Side-chain replacements in an antibody Fv against a DUF6265 domain

The binder, an antibody Fv, covers a surface of strands and loops on a DUF6265 domain-containing protein from Bacteroidota, where nonpolar side chains lie among charged ones. All structures and binding effects here are a model's predictions, plausible but unmeasured.

Target: MEVSKTTENFDWLLGNWKRNNEEAGKETFEVWEKTSNSEYIGLGFTMQNGDTIKQEKIKLIKLNGKWDMEVKVPEEAESIIFKMSEFDKNEFTCVNEVLDFPNKIKYWRNGDKINALVSGGDMEIPFEFEKIIEK

Starting Fv: VH: EVKLVESGGGLVQPGGSLRLSCATSGFNVDDFHMAWVRQPPGKALEWLAFILSLFFDDTTDYSASVKGRFTISRDNSQSILYLQMNTLRAEDSATYYCARTEPNQPYFAYWGQGTLVTVSA VL: QVLMTQTPLSLPVSLGDQASISCRSSQSLVNSDGRIFLEWYLQKPGQSPKLLIYKMSNRASGVPDRFSGSGSGTDFTLKISRVEAEDLGVYYCFQSSYLPYTFGGGTKLEIK

Modelled complex:
């Protein structure tokens, strides 16, 4: 029996998410949408004292049979590309081949939560997100 | 032009506190990892602490010699890096440098001129 | 914590000589990604440190090609092919492969 790759989807990312493991005074959110079977768009932003202090557009896009994560911050001319090195139904890992530190981003589902880990060398920055339920 | 200018050094008694400032210009302070490094008179350089760029959540870490006593922080709106030094000891006497990395690198390419801290009774 | 040992502590030279400075780490500096972060800095008298070499063998911008770095997982060398007066000062190796980051003890390059 052979497992098909045609079930490549990351629909478990979809929704509005709030980070629950951050320092007081900051609120970080990620909003994920699916635009096609080969493209997801995320918007990440951090609020502090009523101001947006960080935002980025994230894109998971499949081109030529391979997934990339593109990260675009407003003040940068070019997107940062992390190539997806592995994935399954519950997780994926993306690696930037040019950056030396940090250079890896992993996302995985954890029940009703999503976790992410940004890493390189022996540095790890964990993110834990809970889904926001619209009232 | 990238510039880093430390200030806030001076004479302080053991057990005291001092806050160092690093005024920055020529770059967006949020976009880079930054650090504090010290050098006691006539001695080697010692890495003390870093703070990662905002993209990496301002994550901090410290050397064992200062962990729990010193706090690195950054005021992004004023382009200033800080080092809060509490519970100062005689062995903390040194010139203190702030430093900035190359983009997404752990090593430092730009240094300030340093500010002298003297801890004596 | 990774201990960085530099030798010699003092290196007297004549101008035009070749100089060689050694740095040894207490463990391999190859990190989990297979990369080595070993840097060399020069601190001239009364000045702050300046980056010479990054990632073992790459010269920083504006650094003359008479400076070269080489090494392996634990043994690293900085060479100066022809020492000039502006090269005098204290050289430090620095590892940023493993937290906490650490400097070597320094090597003073001076005229004999």

Numbering is sequential along each chain. Each mutant is made from, and compared with, the reference, meaning the best design so far. Replacements come in pairs, so their individual contributions can only be inferred.

The first mutant changes heavy-chain N to M at position 104 and light-chain L to F at position 99. N104 contacts target L99 and the F101 backbone, while light-chain L99 makes a backbone hydrogen bond to target D122. The predicted outcome is an improvement, and both replacements are kept. M104 retains its backbone bonding and also reaches target I80 and P102, a nonpolar patch that probably suits methionine better than an amide. Light-chain F99 makes no persistent contact here.

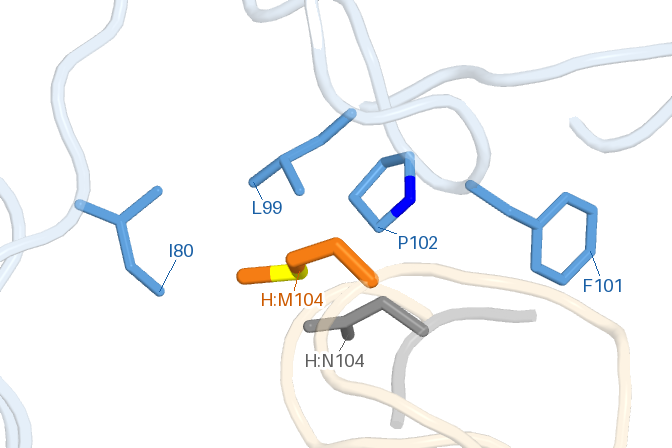
Heavy-chain N to M at position 104 near target I80, L99, F101 and P102, with the old side chain gray, the new one orange and the target's residues blue. Dashes in these pictures mark polar contacts in a single prediction; a bond that most other predictions lack is treated as absent in the text.

The next mutant has heavy-chain P to V at position 103 and light-chain S to H at position 32. P103 grazes target L99, and S32 hydrogen-bonds to target G121 and D122. The predicted effect is strongly detrimental, and the reference stands. The complex cannot be modelled reliably, so contacts offer no explanation, although histidine may be too bulky for the serine's site.

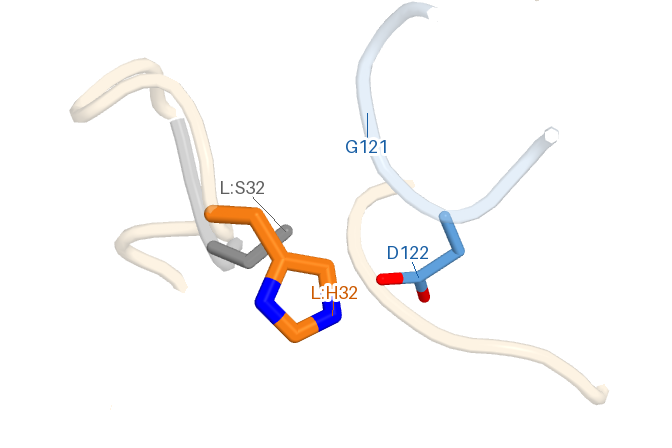
Light-chain S to H at position 32, with target G121 and D122.

Two heavy-chain replacements follow, M to Y at position 104 and P to L at position 106. M104 lies against target I80, L99 and P102, and P106 against F101. This pair is a predicted winner and becomes the reference. Y104 extends to target V73 and F82, apparently filling more of the nonpolar patch. L106 reaches target M123 and forms a backbone hydrogen bond to D100, plausibly through the NH group that proline lacks.

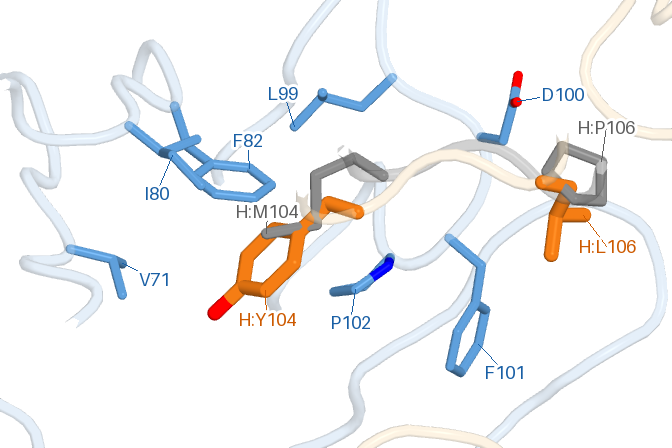
Heavy-chain M to Y at position 104 and P to L at position 106, with target I80, F82, L99, D100, F101 and P102.

Heavy-chain Q to N at position 105 is paired with light-chain K to W at position 55. Q105 touches target L99 and bonds to the D100 backbone, while K55 bonds to the target V98 backbone and forms a salt bridge with D100. The computed outcome is a large decline, and neither is kept. The shorter N105 loses target L99. W55 still hydrogen-bonds to target D100 but cannot offset its charge, and light-chain R35 takes over the salt bridge while losing other contacts. Both reach and charge may matter along this loop.

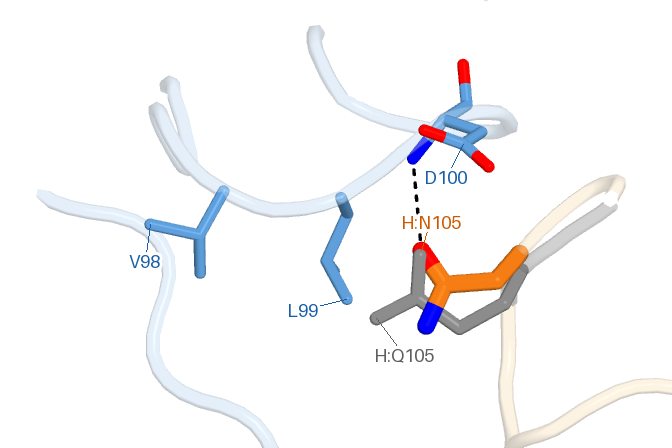
Heavy-chain Q to N at position 105, with target V98, L99 and D100.

The heavy chain next receives F to G at position 56 and P to F at position 103. F56 rests on target F101, P102 and V118, and P103 on E76. The modelled effect is detrimental, leaving the reference unchanged. F103 adds target I80, but G56 only brushes the surface. Stripping the side chain from a nonpolar site is the likelier cost.

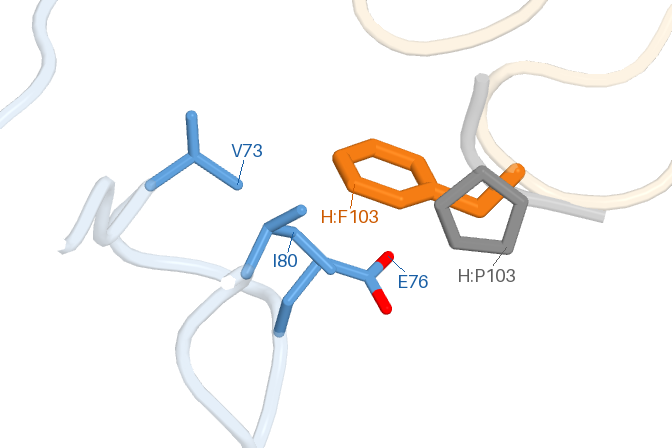
Heavy-chain P to F at position 103, with target V73, E76 and I80.

Another mutant combines heavy-chain L to I at position 106 with light-chain N to D at position 31. L106 contacts target D100 and M123, while N31 skims G121. This combination is a predicted loser by a wide margin and is dropped. I106 keeps its backbone bond but loses target M123, perhaps because it branches closer to the backbone. D31 settles against target G121, where the neighboring D122 may repel it.

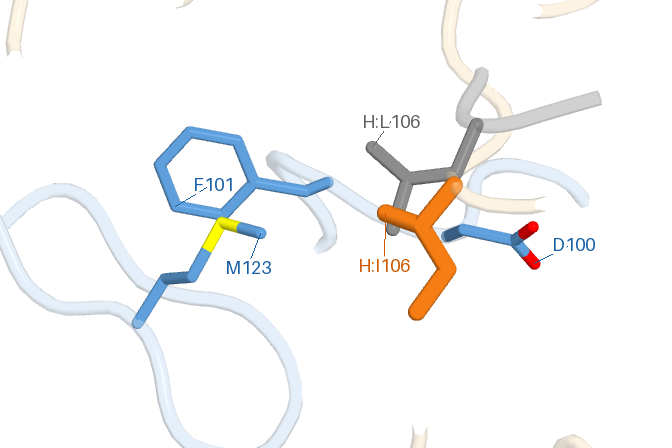
Heavy-chain L to I at position 106, with target D100, F101 and M123.

Heavy-chain D to Y at position 58 comes with light-chain Y to I at position 101. D58 forms a salt bridge with target K26, and Y101 lightly touches target M123. The predicted outcome is a steep decline, so the reference stays. No dependable binding geometry emerges. Loss of the charge pair is a possible cause, though the light-chain ring could also have a structural role.

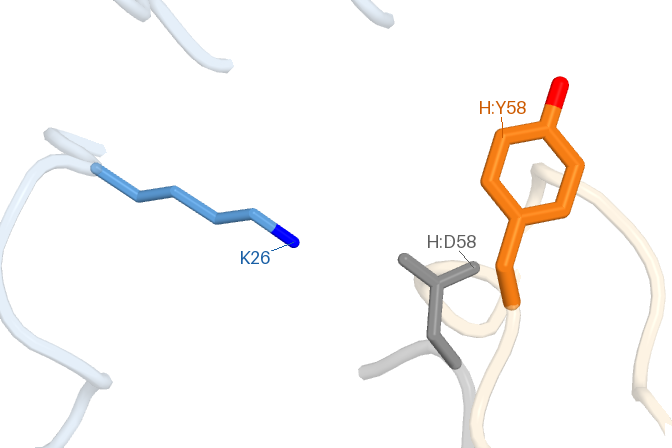
Heavy-chain D to Y at position 58, with target K26.

The following mutant carries heavy-chain F to T at position 55 and light-chain R to S at position 35. F55 lies across target K54, Q55, E56 and P74. R35 bonds to the target backbone at N96 and L99 and touches E97 and N103. The computed effect is roughly neutral, and the pair is not adopted. T55 makes only glancing contact and S35 none that lasts. Either the lost contacts contribute little, or new light-chain contacts with target G121 and D122 compensate.

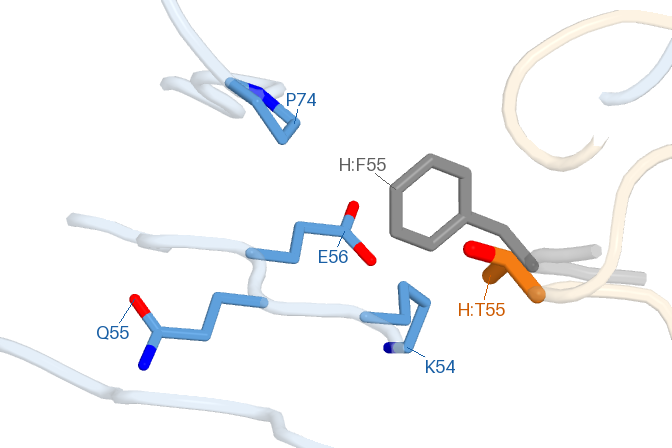
Heavy-chain F to T at position 55, with target K54, Q55, E56 and P74.

Next are heavy-chain H to Y at position 33 and P to L at position 103. H33 hydrogen-bonds to the target F101 backbone, and P103 touches E76. The predictions make this mutant a winner, and it becomes the reference. Y33 preserves the bond and also leans against target F101, while L103 adds V73 and I80. Broader nonpolar coverage is the probable benefit.

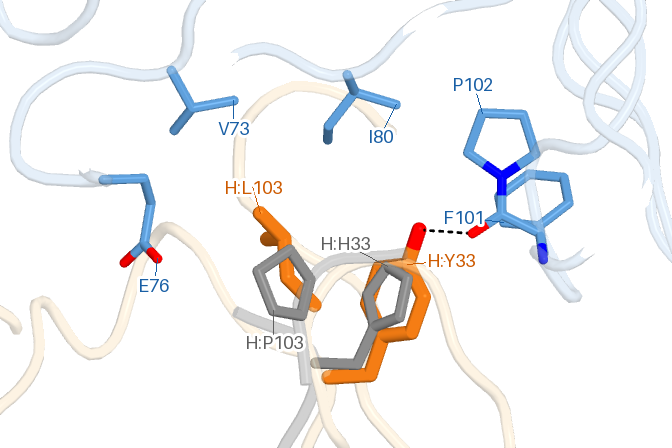
Heavy-chain H to Y at position 33 and P to L at position 103, with target V73, E76, I80 and F101.

Heavy-chain F to L at position 56 is combined with a light-chain reversion, F to L at position 99. F56 covers target F101, P102 and V118, and light-chain F99 now contacts target D122 and M123. The modelled outcome is essentially no change, and the reference is retained. L56 touches target F101 and I125, suggesting that nonpolar bulk suffices without a ring. Light-chain L99 makes the same contacts as phenylalanine, which hints that the first mutant's gain comes from the heavy chain.

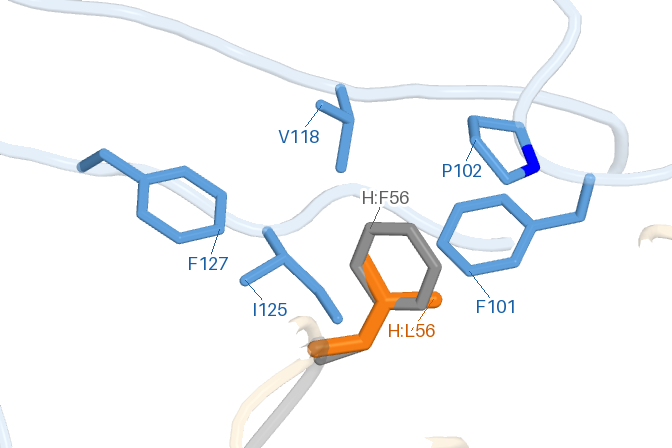
Heavy-chain F to L at position 56, with target F101, P102, V118 and I125.

A further mutant has heavy-chain L to V at position 103 and light-chain Y to H at position 101. L103 spans target V73, E76 and I80, while Y101 grazes M123. The predicted effect is about neutral, and neither is carried forward. V103 keeps only target E76, and H101 has no stable contact, but heavy-chain D31 and F32 gain target E75. Valine's tolerance here casts suspicion on light-chain H32 in the second mutant.

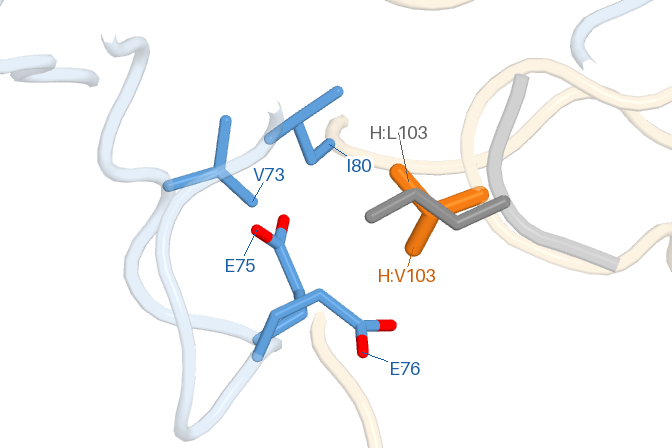
Heavy-chain L to V at position 103, with target V73, E75, E76 and I80.

Heavy-chain Y to L at position 33 accompanies light-chain R to K at position 35. Y33 both bonds to and rests against target F101, and R35 engages target N96, E97, L99 and N103. This pair is a predicted loser and is set aside. L33 no longer holds the target, whereas K35 still bonds to the backbone at target E97 and L99. Since even serine appears tolerated at light-chain position 35, losing the tyrosine is the likelier cause.

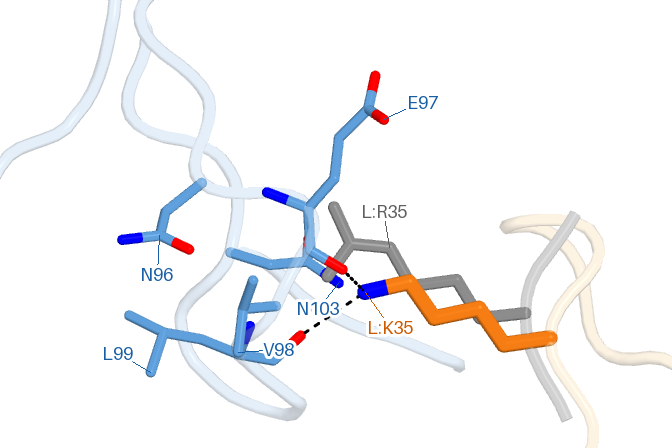
Light-chain R to K at position 35, with target N96, E97, L99 and N103.

The heavy chain then receives F to Y at position 32 and F to S at position 55. F32 just reaches target E76, and F55 lies on K54 and E56. The computed outcome is an improvement, and both enter the reference. Y32 contacts target E75 and hydrogen-bonds to E76, while S55 hydrogen-bonds to E56. Hydroxyl groups probably suit these glutamates better than bare rings do. The earlier T55 forms no such bond, so geometry may also count.

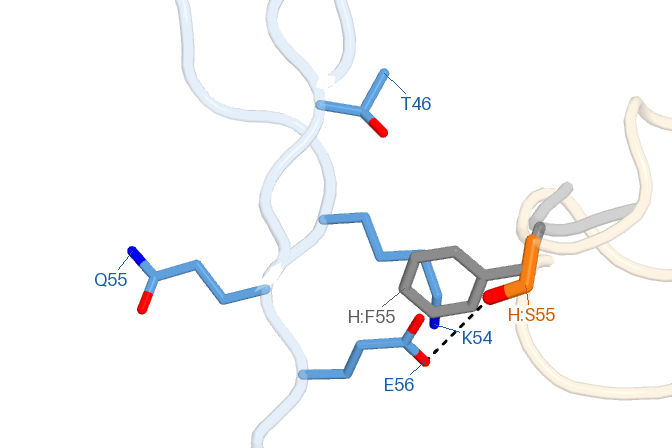
Heavy-chain F to S at position 55, with target K54, Q55 and E56.

Two light-chain replacements come next, R to Q at position 35 and Y to F at position 101. R35 bonds to the target backbone at N96, E97 and L99, and Y101 has marginal contact with M123. The modelled effect is close to neutral, so the reference holds. Q35 hydrogen-bonds to target N103, and F101 in the light chain makes no lasting contact. Neither the arginine's charge nor the tyrosine's hydroxyl seems essential.

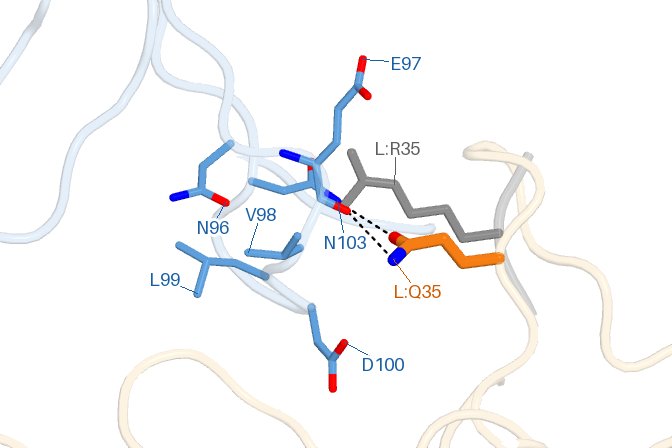
Light-chain R to Q at position 35, with target N96, E97, L99 and N103.

The best design overall carries heavy-chain Y32, Y33, S55, L103, Y104 and L106, plus light-chain F99. It is predicted to bind far better than the starting Fv, with a confidently modelled interface.

Final Fv: VH: EVKLVESGGGLVQPGGSLRLSCATSGFNVDDYYMAWVRQPPGKALEWLAFILSLSFDDTTDYSASVKGRFTISRDNSQSILYLQMNTLRAEDSATYYCARTELYQLYFAYWGQGTLVTVSA VL: QVLMTQTPLSLPVSLGDQASISCRSSQSLVNSDGRIFLEWYLQKPGQSPKLLIYKMSNRASGVPDRFSGSGSGTDFTLKISRVEAEDLGVYYCFQSSYFPYTFGGGTKLEIK

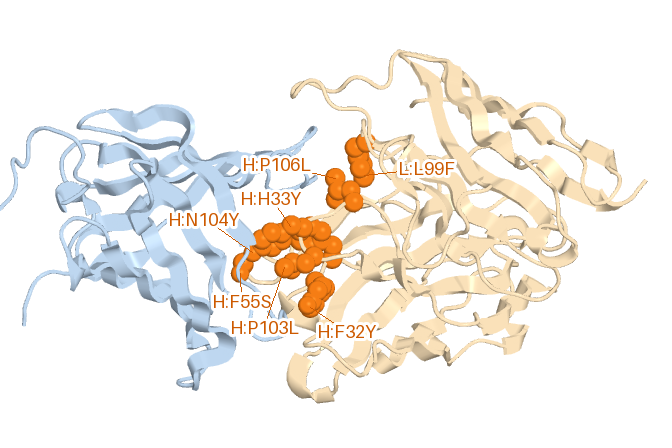
The final complex, with the target pale blue, the binder pale orange and side chains that differ from the start as orange spheres.

The predictions favor a binder centered on the target loop from V98 to P102. Heavy-chain positions 104 and 106 bond to this loop through their backbones, with tyrosine at 104 covering target I80 and F82 and leucine at 106 reaching M123. Target F101 is best met by tyrosine at heavy-chain position 33 and a sizeable nonpolar residue at 56, while leucine or valine serves at 103. Around this core, the favored design offers target glutamates hydroxyl groups at heavy-chain positions 32 and 55, keeps heavy-chain Q105, and pairs heavy-chain D58 with target K26 and light-chain K55 with target D100.

Light-chain positions 35 and 99 appear permissive, and 101 accepts several rings. Although the pairings leave individual blame uncertain, the predictions argue against breaking those salt bridges, removing the side chain at heavy-chain position 56, putting leucine at 33 or isoleucine at 106 of that chain, or adding bulk or negative charge beside target G121 and D122.